# Mutating a nanobody against an L-amino acid ligase C-terminal domain

Target sequence: MRRSHSQTAVARFLVPDREGTLDWIGGDNRAAAVSGVAEVKLYLEPKTPIVRNGDTGDLIGYVIAASPTRARADAILQRAVGLIDWSITPFST

Starting nanobody: QVQLQESGGGLVQPGGSLRLSCAASGTTSLSIYVGWYRQAPGKERELVASIIVGGYITYAESVEGRFTISRDNVKNTLYLQMNSLKPEDTAMYYCRDDFFDSWGQGTQVTVSS

Folding the sequences together gives this model.
Amino acid sequence: MRRSHSQTAVARFLVPDREGTLDWIGGDNRAAAVSGVAEVKLYLEPKTPIVRNGDTGDLIGYVIAASPTRARADAILQRAVGLIDWSITPFST
Amino acid sequence: QVQLQESGGGLVQPGGSLRLSCAASGTTSLSIYVGWYRQAPGKERELVASIIVGGYITYAESVEGRFTISRDNVKNTLYLQMNSLKPEDTAMYYCRDDFFDSWGQGTQVTVSS
Repeated sequence: MRRSHSQTAVARFLVPDREGTLDWIGGDNRAAAVSGVAEVKLYLEPKTPIVRNGDTGDLIGYVIAASPTRARADAILQRAVGLIDWSITPFST
Repeated sequence: QVQLQESGGGLVQPGGSLRLSCAASGTTSLSIYVGWYRQAPGKERELVASIIVGGYITYAESVEGRFTISRDNVKNTLYLQMNSLKPEDTAMYYCRDDFFDSWGQGTQVTVSS
């Protein structure tokens, strides 16, 4: 059961650093295991092409953290996001 | 990117109610992380309420139980229902979309007898 009464929730978007083929994504299970992480969501699967359109369709995913204070929620979020990594191969030239 | 337009502010007596709306326009929808902030004269802007996809809602302690944030994804609109208004709620209220780092122009709420 989720409770928002005494919690502050924050999110961070997983934004690709380039266009190309998403080769792999990793660390999402480790990020989800961090205490205070409420959700890790990946929108994309490996082998998916990424084309930047400047909107939410460009996202790899997001992470949500919750804690009694904003500062702790932000710290949890930073740690969890830091565990997630991916590789993008640029489109062939 | 998203353009935000607030409305619904005004003058109201203590104990009254107002409903603020924030309509998103442009080429894209509101993101998964949106909220309301306010700024009273001489004070720093503060979070009033935020909503994240999946129903993760945060309220400032000063408004919890009196204000309700919601969103309508069909209308692409964020709402703030403000009940039991107090003079200390007087402020300029802003809508924000955290993904786009976008702010609206603000709508004034004044609570006085």

The target was an L-amino acid ligase C-terminal domain-containing protein from an unclassified Mesorhizobium. The site comprised strand residues Thr8 to Ala11, Phe13, Ala38, Glu39, Tyr62 and Ile64, nearby loop residues including Asp55, Thr56 and Leu59, and the helical Arg70. The binder's CDR1 and CDR2 loops initially lay against the strands, while CDR3 reached Phe13 and the loop around the target's Asp55.

Both chains are numbered sequentially, without an antibody numbering scheme. Every mutation was in the binder, and each mutant was compared with the template, the best design up to that point. All structures and binding changes came from a model's predictions, and none was measured.

## Phenylalanine 99 to histidine, phenylalanine 100 to tyrosine

This CDR3 mutant was predicted to bind worse, and the model could not place it reliably. In the template, Phe99 packed against the target's Phe13, Asp55, Thr56 and Leu59, and Phe100 against Asp55. Both replacement rings were more polar, but neither could be blamed individually.

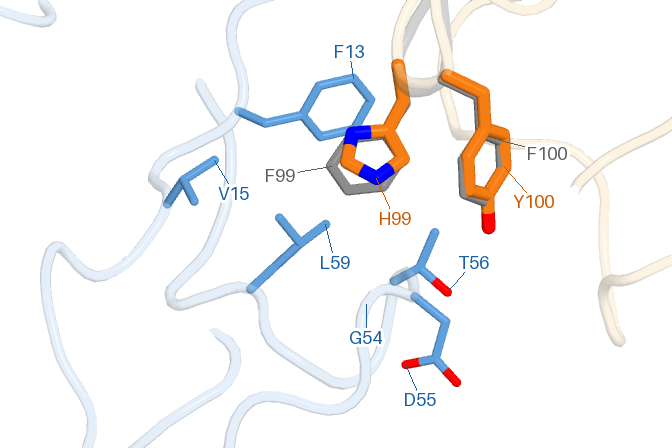
Histidine 99 and tyrosine 100 overlaid on the template's pose near target Phe13, Asp55 and Leu59, with old side chains gray, new ones orange and target residues blue. Only one of the repeated predictions is pictured each time, with dashes for its possible hydrogen bonds; the text goes by what most predictions agree on, which may be fewer bonds.

## Threonine 28 to glycine, phenylalanine 100 to tyrosine

The pair outperformed the template in silico and replaced it. Gly28 in CDR1 gave up a faint contact with the target's Asp55, while Tyr100 packed on that aspartate as phenylalanine had. The contacts did not explain the gain.

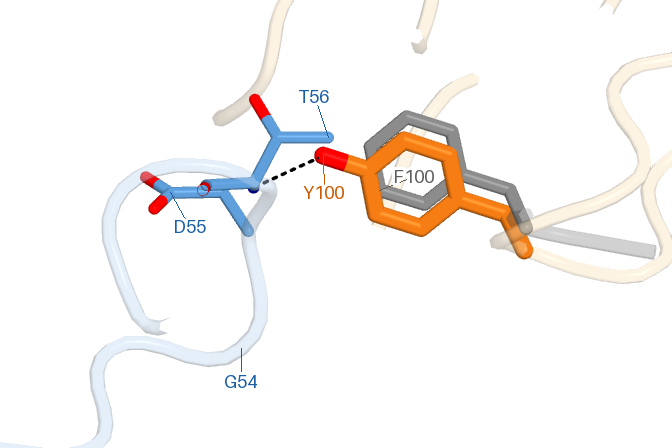
Phenylalanine 100 to tyrosine, beside target Gly54, Asp55 and Thr56.

## Aspartate 98 to serine, phenylalanine 99 to methionine

Predicted binding worsened. Ser98 lost a marginal contact with the target's Phe13, and the flexible Met99 left the target's loop for Ala11, Arg12 and Phe13. The whole pose shifted: binder Tyr100 moved from Asp55 to Phe13, and binder Thr58 lost its packing on Thr8 and its hydrogen bond to the Ala9 backbone.

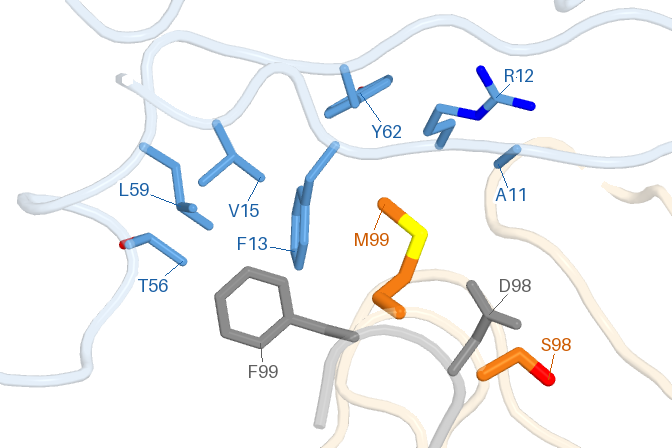
Methionine 99 and serine 98, with target Ala11, Arg12 and Phe13.

## Glycine 28 to tyrosine, tyrosine 56 to serine

This mutant was predicted to bind far worse, with no dependable pose. Gly28 had made no lasting contact, whereas Tyr56 in CDR2 covered the target's Ala38 and Ile64. Serine was probably too small for that nonpolar patch, though the bulk added at 28 may also have mattered.

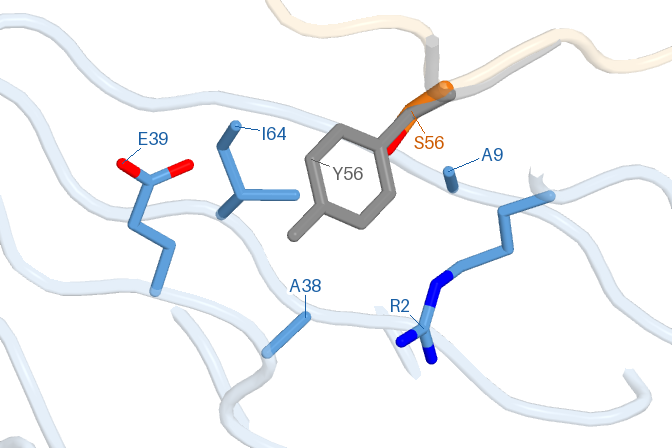
Tyrosine 56 to serine, overlaid on the template's pose near target Ala38, Glu39 and Ile64.

## Glycine 28 to serine, tyrosine 56 to tryptophan

Predicted binding was essentially unchanged, so the template stayed. Ser28 grazed the target's Asp55, and Trp56 kept Ala38 and Ile64 covered while also reaching Ala9. The patch seemed to accept either large aromatic ring.

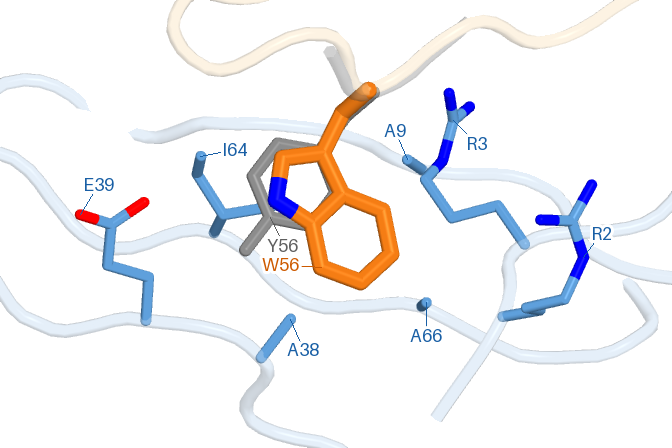
Tyrosine 56 to tryptophan, with target Ala9, Ala38 and Ile64.

## Serine 31 to lysine, tyrosine 33 to aspartate

These CDR1 mutations underperformed badly in silico and left the pose uncertain. Ser31 had only brushed the target's Phe13 and Thr56, but Tyr33 had lain across Val10, Ala11 and Phe13. Putting a short, charged side chain against that hydrophobic surface was the likelier cause.

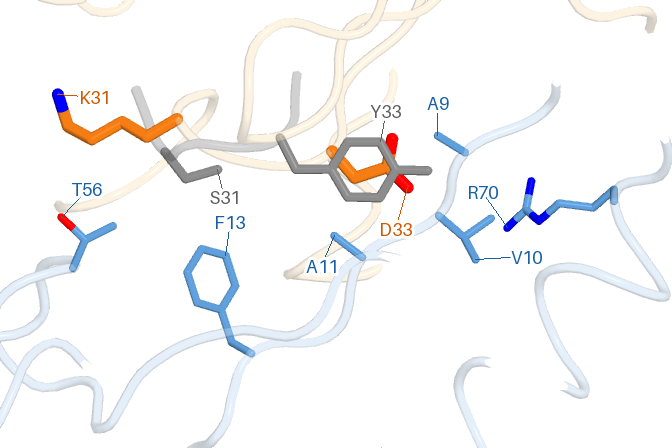
Aspartate 33 and lysine 31, with target Val10, Ala11, Phe13 and Thr56.

## Threonine 58 to alanine, phenylalanine 99 to glutamate

The model predicted much worse binding and found no convincing placement. Alanine removed the hydroxyl and branching of Thr58, the CDR2 residue that met the target's Thr8 and Ala9. Glutamate put a negative charge near the target's Phe13 and acidic Asp55. Either could have been costly.

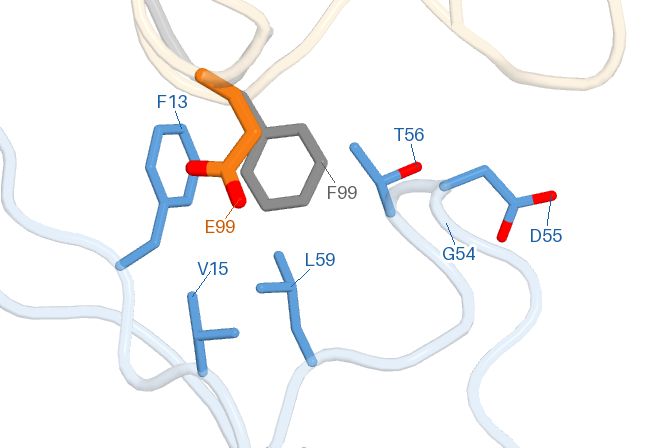
Phenylalanine 99 to glutamate, overlaid on the template's pose near target Phe13, Asp55 and Leu59.

## Isoleucine 52 to leucine, tyrosine 59 to aspartate

This CDR2 pair fell far below the template in silico, without a trustworthy pose. Ile52 had fitted against the target's Ala9, Val10, Ala11 and Ile64, and leucine's different branching may have spoiled the fit. Tyr59 had no stable target contact, but replacing it could have disturbed the nanobody itself.

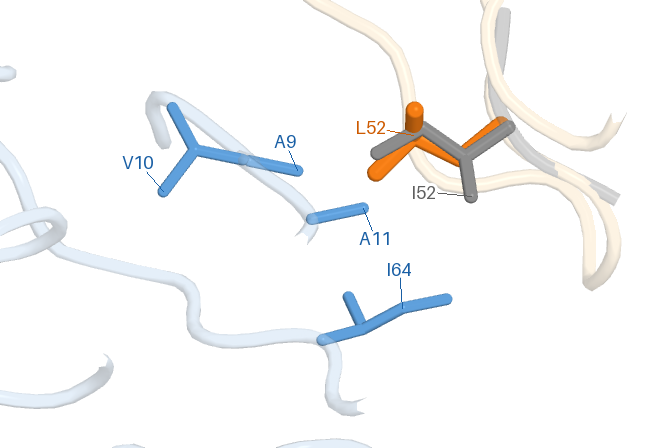
Isoleucine 52 to leucine, with target Ala9, Val10, Ala11 and Ile64.

## Threonine 27 to lysine, glycine 55 to aspartate

Better binding was predicted, and both mutations entered the template. Neither position, 27 in CDR1 or 55 in CDR2, held a steady target contact before or after. However, the binder's Tyr56 gained a hydrogen bond to the target's Glu39, suggesting an indirect effect on how CDR2 sat.

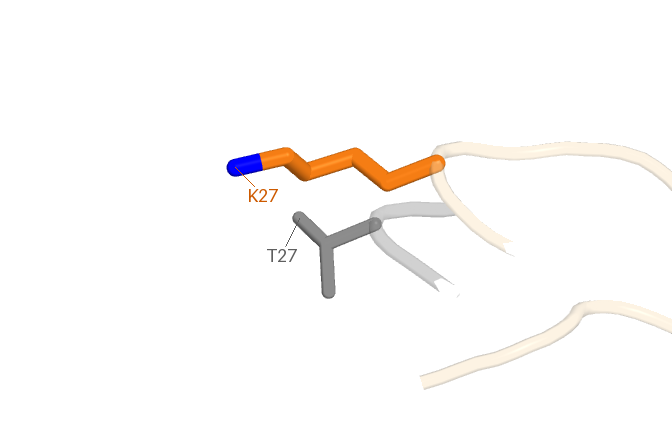
Threonine 27 to lysine, with no target residue close enough to draw.

## Threonine 58 to serine, phenylalanine 99 to tyrosine

The mutant underperformed in silico. Tyr99 kept phenylalanine's packing and added a hydrogen bond to the backbone of the target's Asp55. Ser58 still bonded to the target's Ala9 backbone but, lacking threonine's methyl group, no longer packed on Thr8. That loss may have outweighed the new bond.

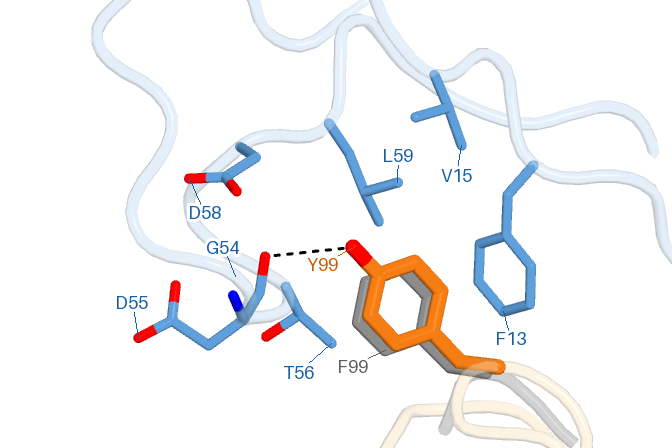
Phenylalanine 99 to tyrosine, with target Phe13, Asp55, Thr56 and Leu59.

## Aspartate 55 to arginine, aspartate 98 to glutamate

This mutant was predicted to bind better and became the template. The binder's Asp55 had made no steady contact, but the long, positive Arg55 formed a salt bridge with the target's Glu39. Glu98 merely lost a faint touch on the target's Phe13, so the charge pairing was the more plausible source of the gain.

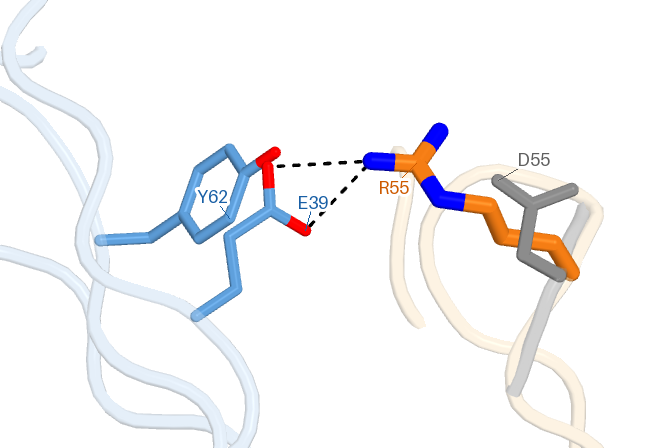
Aspartate 55 to arginine, with target Glu39 and Tyr62.

## Isoleucine 52 to valine, arginine 55 to tyrosine

Predicted binding dropped sharply. Val52, one carbon shorter, kept the target's Ile64 but lost Ala9, Val10 and Ala11. Tyr55 reduced the salt bridge with Glu39 to a hydrogen bond. Nonpolar packing and charge pairing were lost together, so their costs could not be separated.

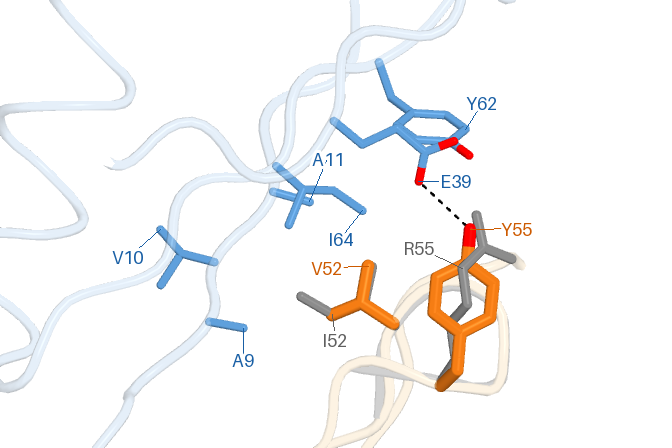
Valine 52 and tyrosine 55, with target Ala9 to Ala11, Glu39 and Ile64.

## Isoleucine 32 to alanine, glutamate 98 to tyrosine

The mutant roughly matched the template in silico and was not kept. Ala32 in CDR1 still packed on the target's Phe13 but no longer reached Tyr62, a contact that thus appeared dispensable. Neither residue at 98 engaged the target consistently.

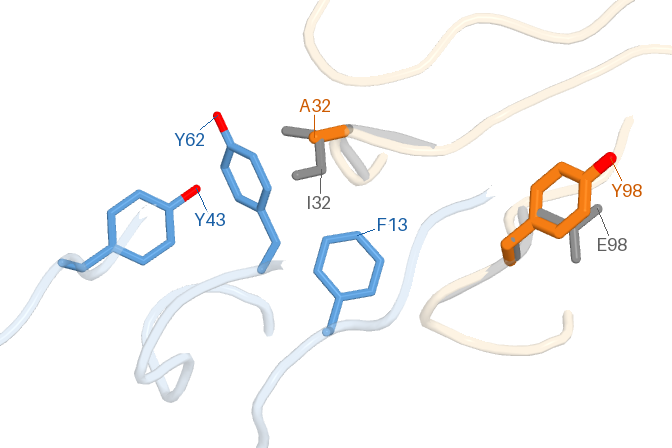
Alanine 32 and tyrosine 98, with target Phe13, Tyr43 and Tyr62.

## Threonine 58 to isoleucine, phenylalanine 99 to isoleucine

Far worse binding was predicted. Ile58 packed on the target's Thr8 and Ala9, but had no hydroxyl and lost the backbone hydrogen bond. Ile99 retained only Phe13 and Leu59. Although binder Tyr100 gained a hydrogen bond to the target's Thr56 backbone, binder Ile52 lost Ala11 and Tyr56 lost its bond to Glu39, suggesting that CDR2 had loosened.

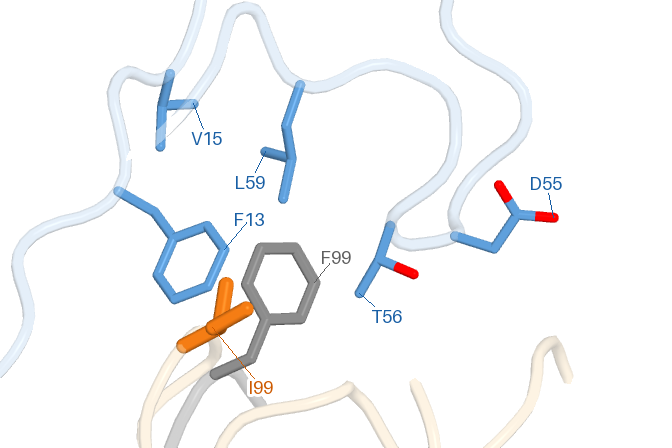
Phenylalanine 99 to isoleucine, with target Phe13, Asp55, Thr56 and Leu59.

## Tyrosine 33 to phenylalanine, threonine 58 to serine

This pair was predicted to bind worse. Phe33 preserved the ring's packing on the target's Val10, Ala11 and Phe13, while Ser58 again kept its hydrogen bond and lost Thr8. The repeat pointed to threonine's methyl group, although a role for the Tyr33 hydroxyl was not excluded.

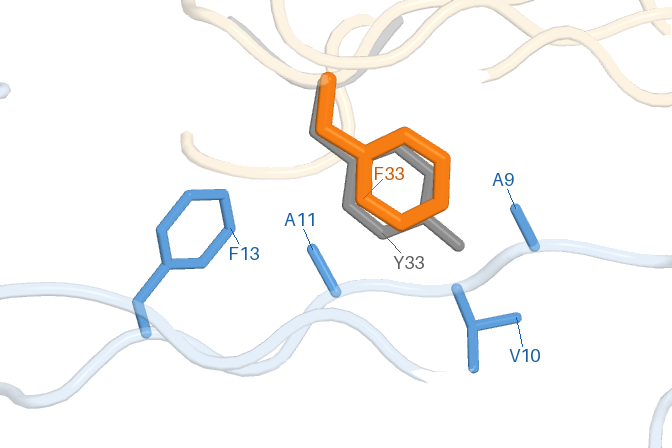
Tyrosine 33 to phenylalanine, with target Val10, Ala11 and Phe13.

## Serine 31 to leucine, phenylalanine 99 to asparagine

In silico, the mutant underperformed by a wide margin. Leu31 lost serine's slight contact with the target's Thr56. The small, polar Asn99 only skimmed the target's Phe13, and binder Ile32 came away from Tyr62. Losing the ring's packing at 99 probably mattered most.

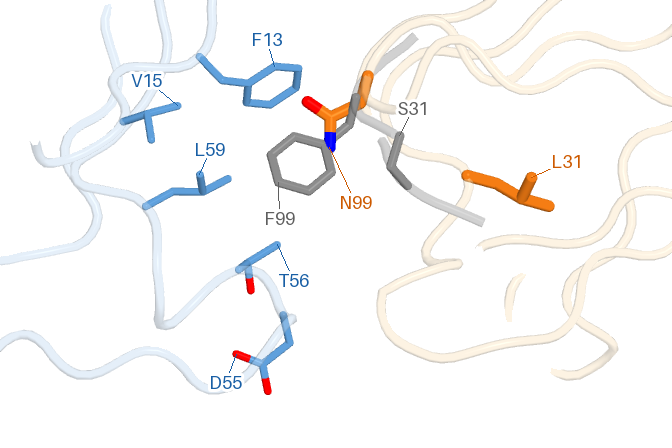
Asparagine 99 and leucine 31, with target Phe13, Asp55, Thr56 and Leu59.

## Isoleucine 32 to alanine, phenylalanine 99 to histidine

The mutant outperformed the template in silico and took its place. Ala32 and His99 both packed on the target's Phe13, giving up Tyr62 and the target's loop respectively, and binder Tyr100 left Asp55. These losses did not explain the improvement. Each mutation had appeared earlier without a gain, so the result probably depended on their pairing or on the changed template.

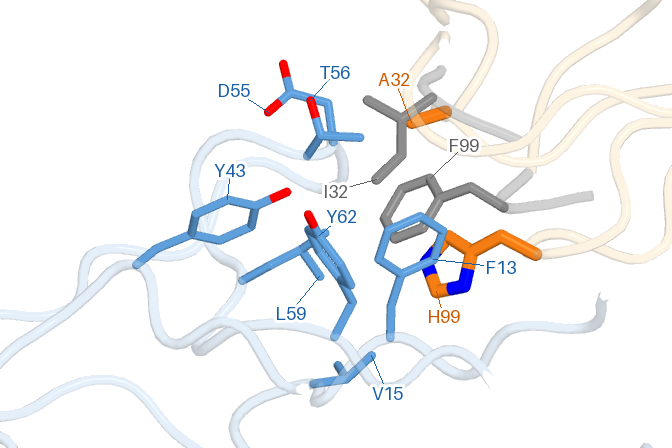
Histidine 99 and alanine 32, with target Phe13, Asp55, Leu59 and Tyr62.

## The resulting design and the target's preferences

That last mutant was the best overall: QVQLQESGGGLVQPGGSLRLSCAASGKGSLSAYVGWYRQAPGKERELVASIIVGRYITYAESVEGRFTISRDNVKNTLYLQMNSLKPEDTAMYYCRDEHYDSWGQGTQVTVSS

It carried Lys27, Gly28, Ala32, Arg55, Glu98, His99 and Tyr100, and was predicted to bind far better than the starting nanobody, with a confidently modelled interface. Binder Arg55 also hydrogen-bonded to the target's Tyr62, while binder Arg96 lay near the target's Arg70, a possible source of repulsion.

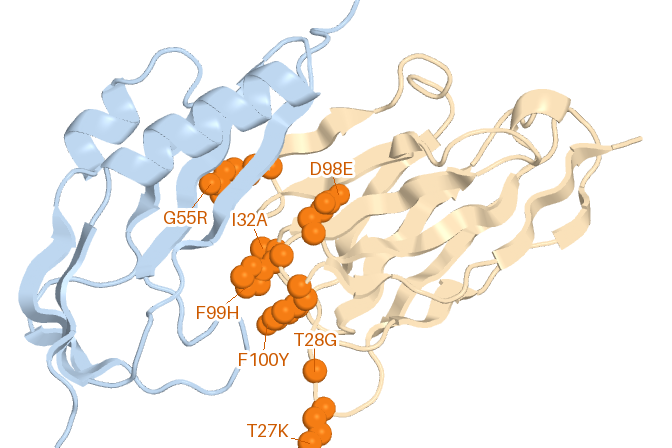
The final complex, with the target pale blue, the binder pale orange and side chains that differ from the start as orange spheres.

Because mutations came in pairs, the lessons for single positions remain inferences. The predictions favored nonpolar cover for the target's strands: an aromatic ring at binder position 33 over Val10, Ala11 and Phe13, isoleucine at 52 against Ala9 to Ala11 and Ile64, and a large aromatic at 56 over Ala38 and Ile64. Binder Val53, never varied, packed on Tyr62.

Among polar contacts, they favored threonine at 58, which both packed on the target's Thr8 and bonded to the Ala9 backbone, and arginine at 55 opposite Glu39. The target's Phe13 was best served by a ring at binder position 99, either phenylalanine or, in the final setting with alanine at 32, histidine.

The predictions disfavored mutants with acids at 33 or 99, other nonaromatic residues at 99, serine at 56, or any tested replacement of Ile52 or Thr58, even a chemically conservative one.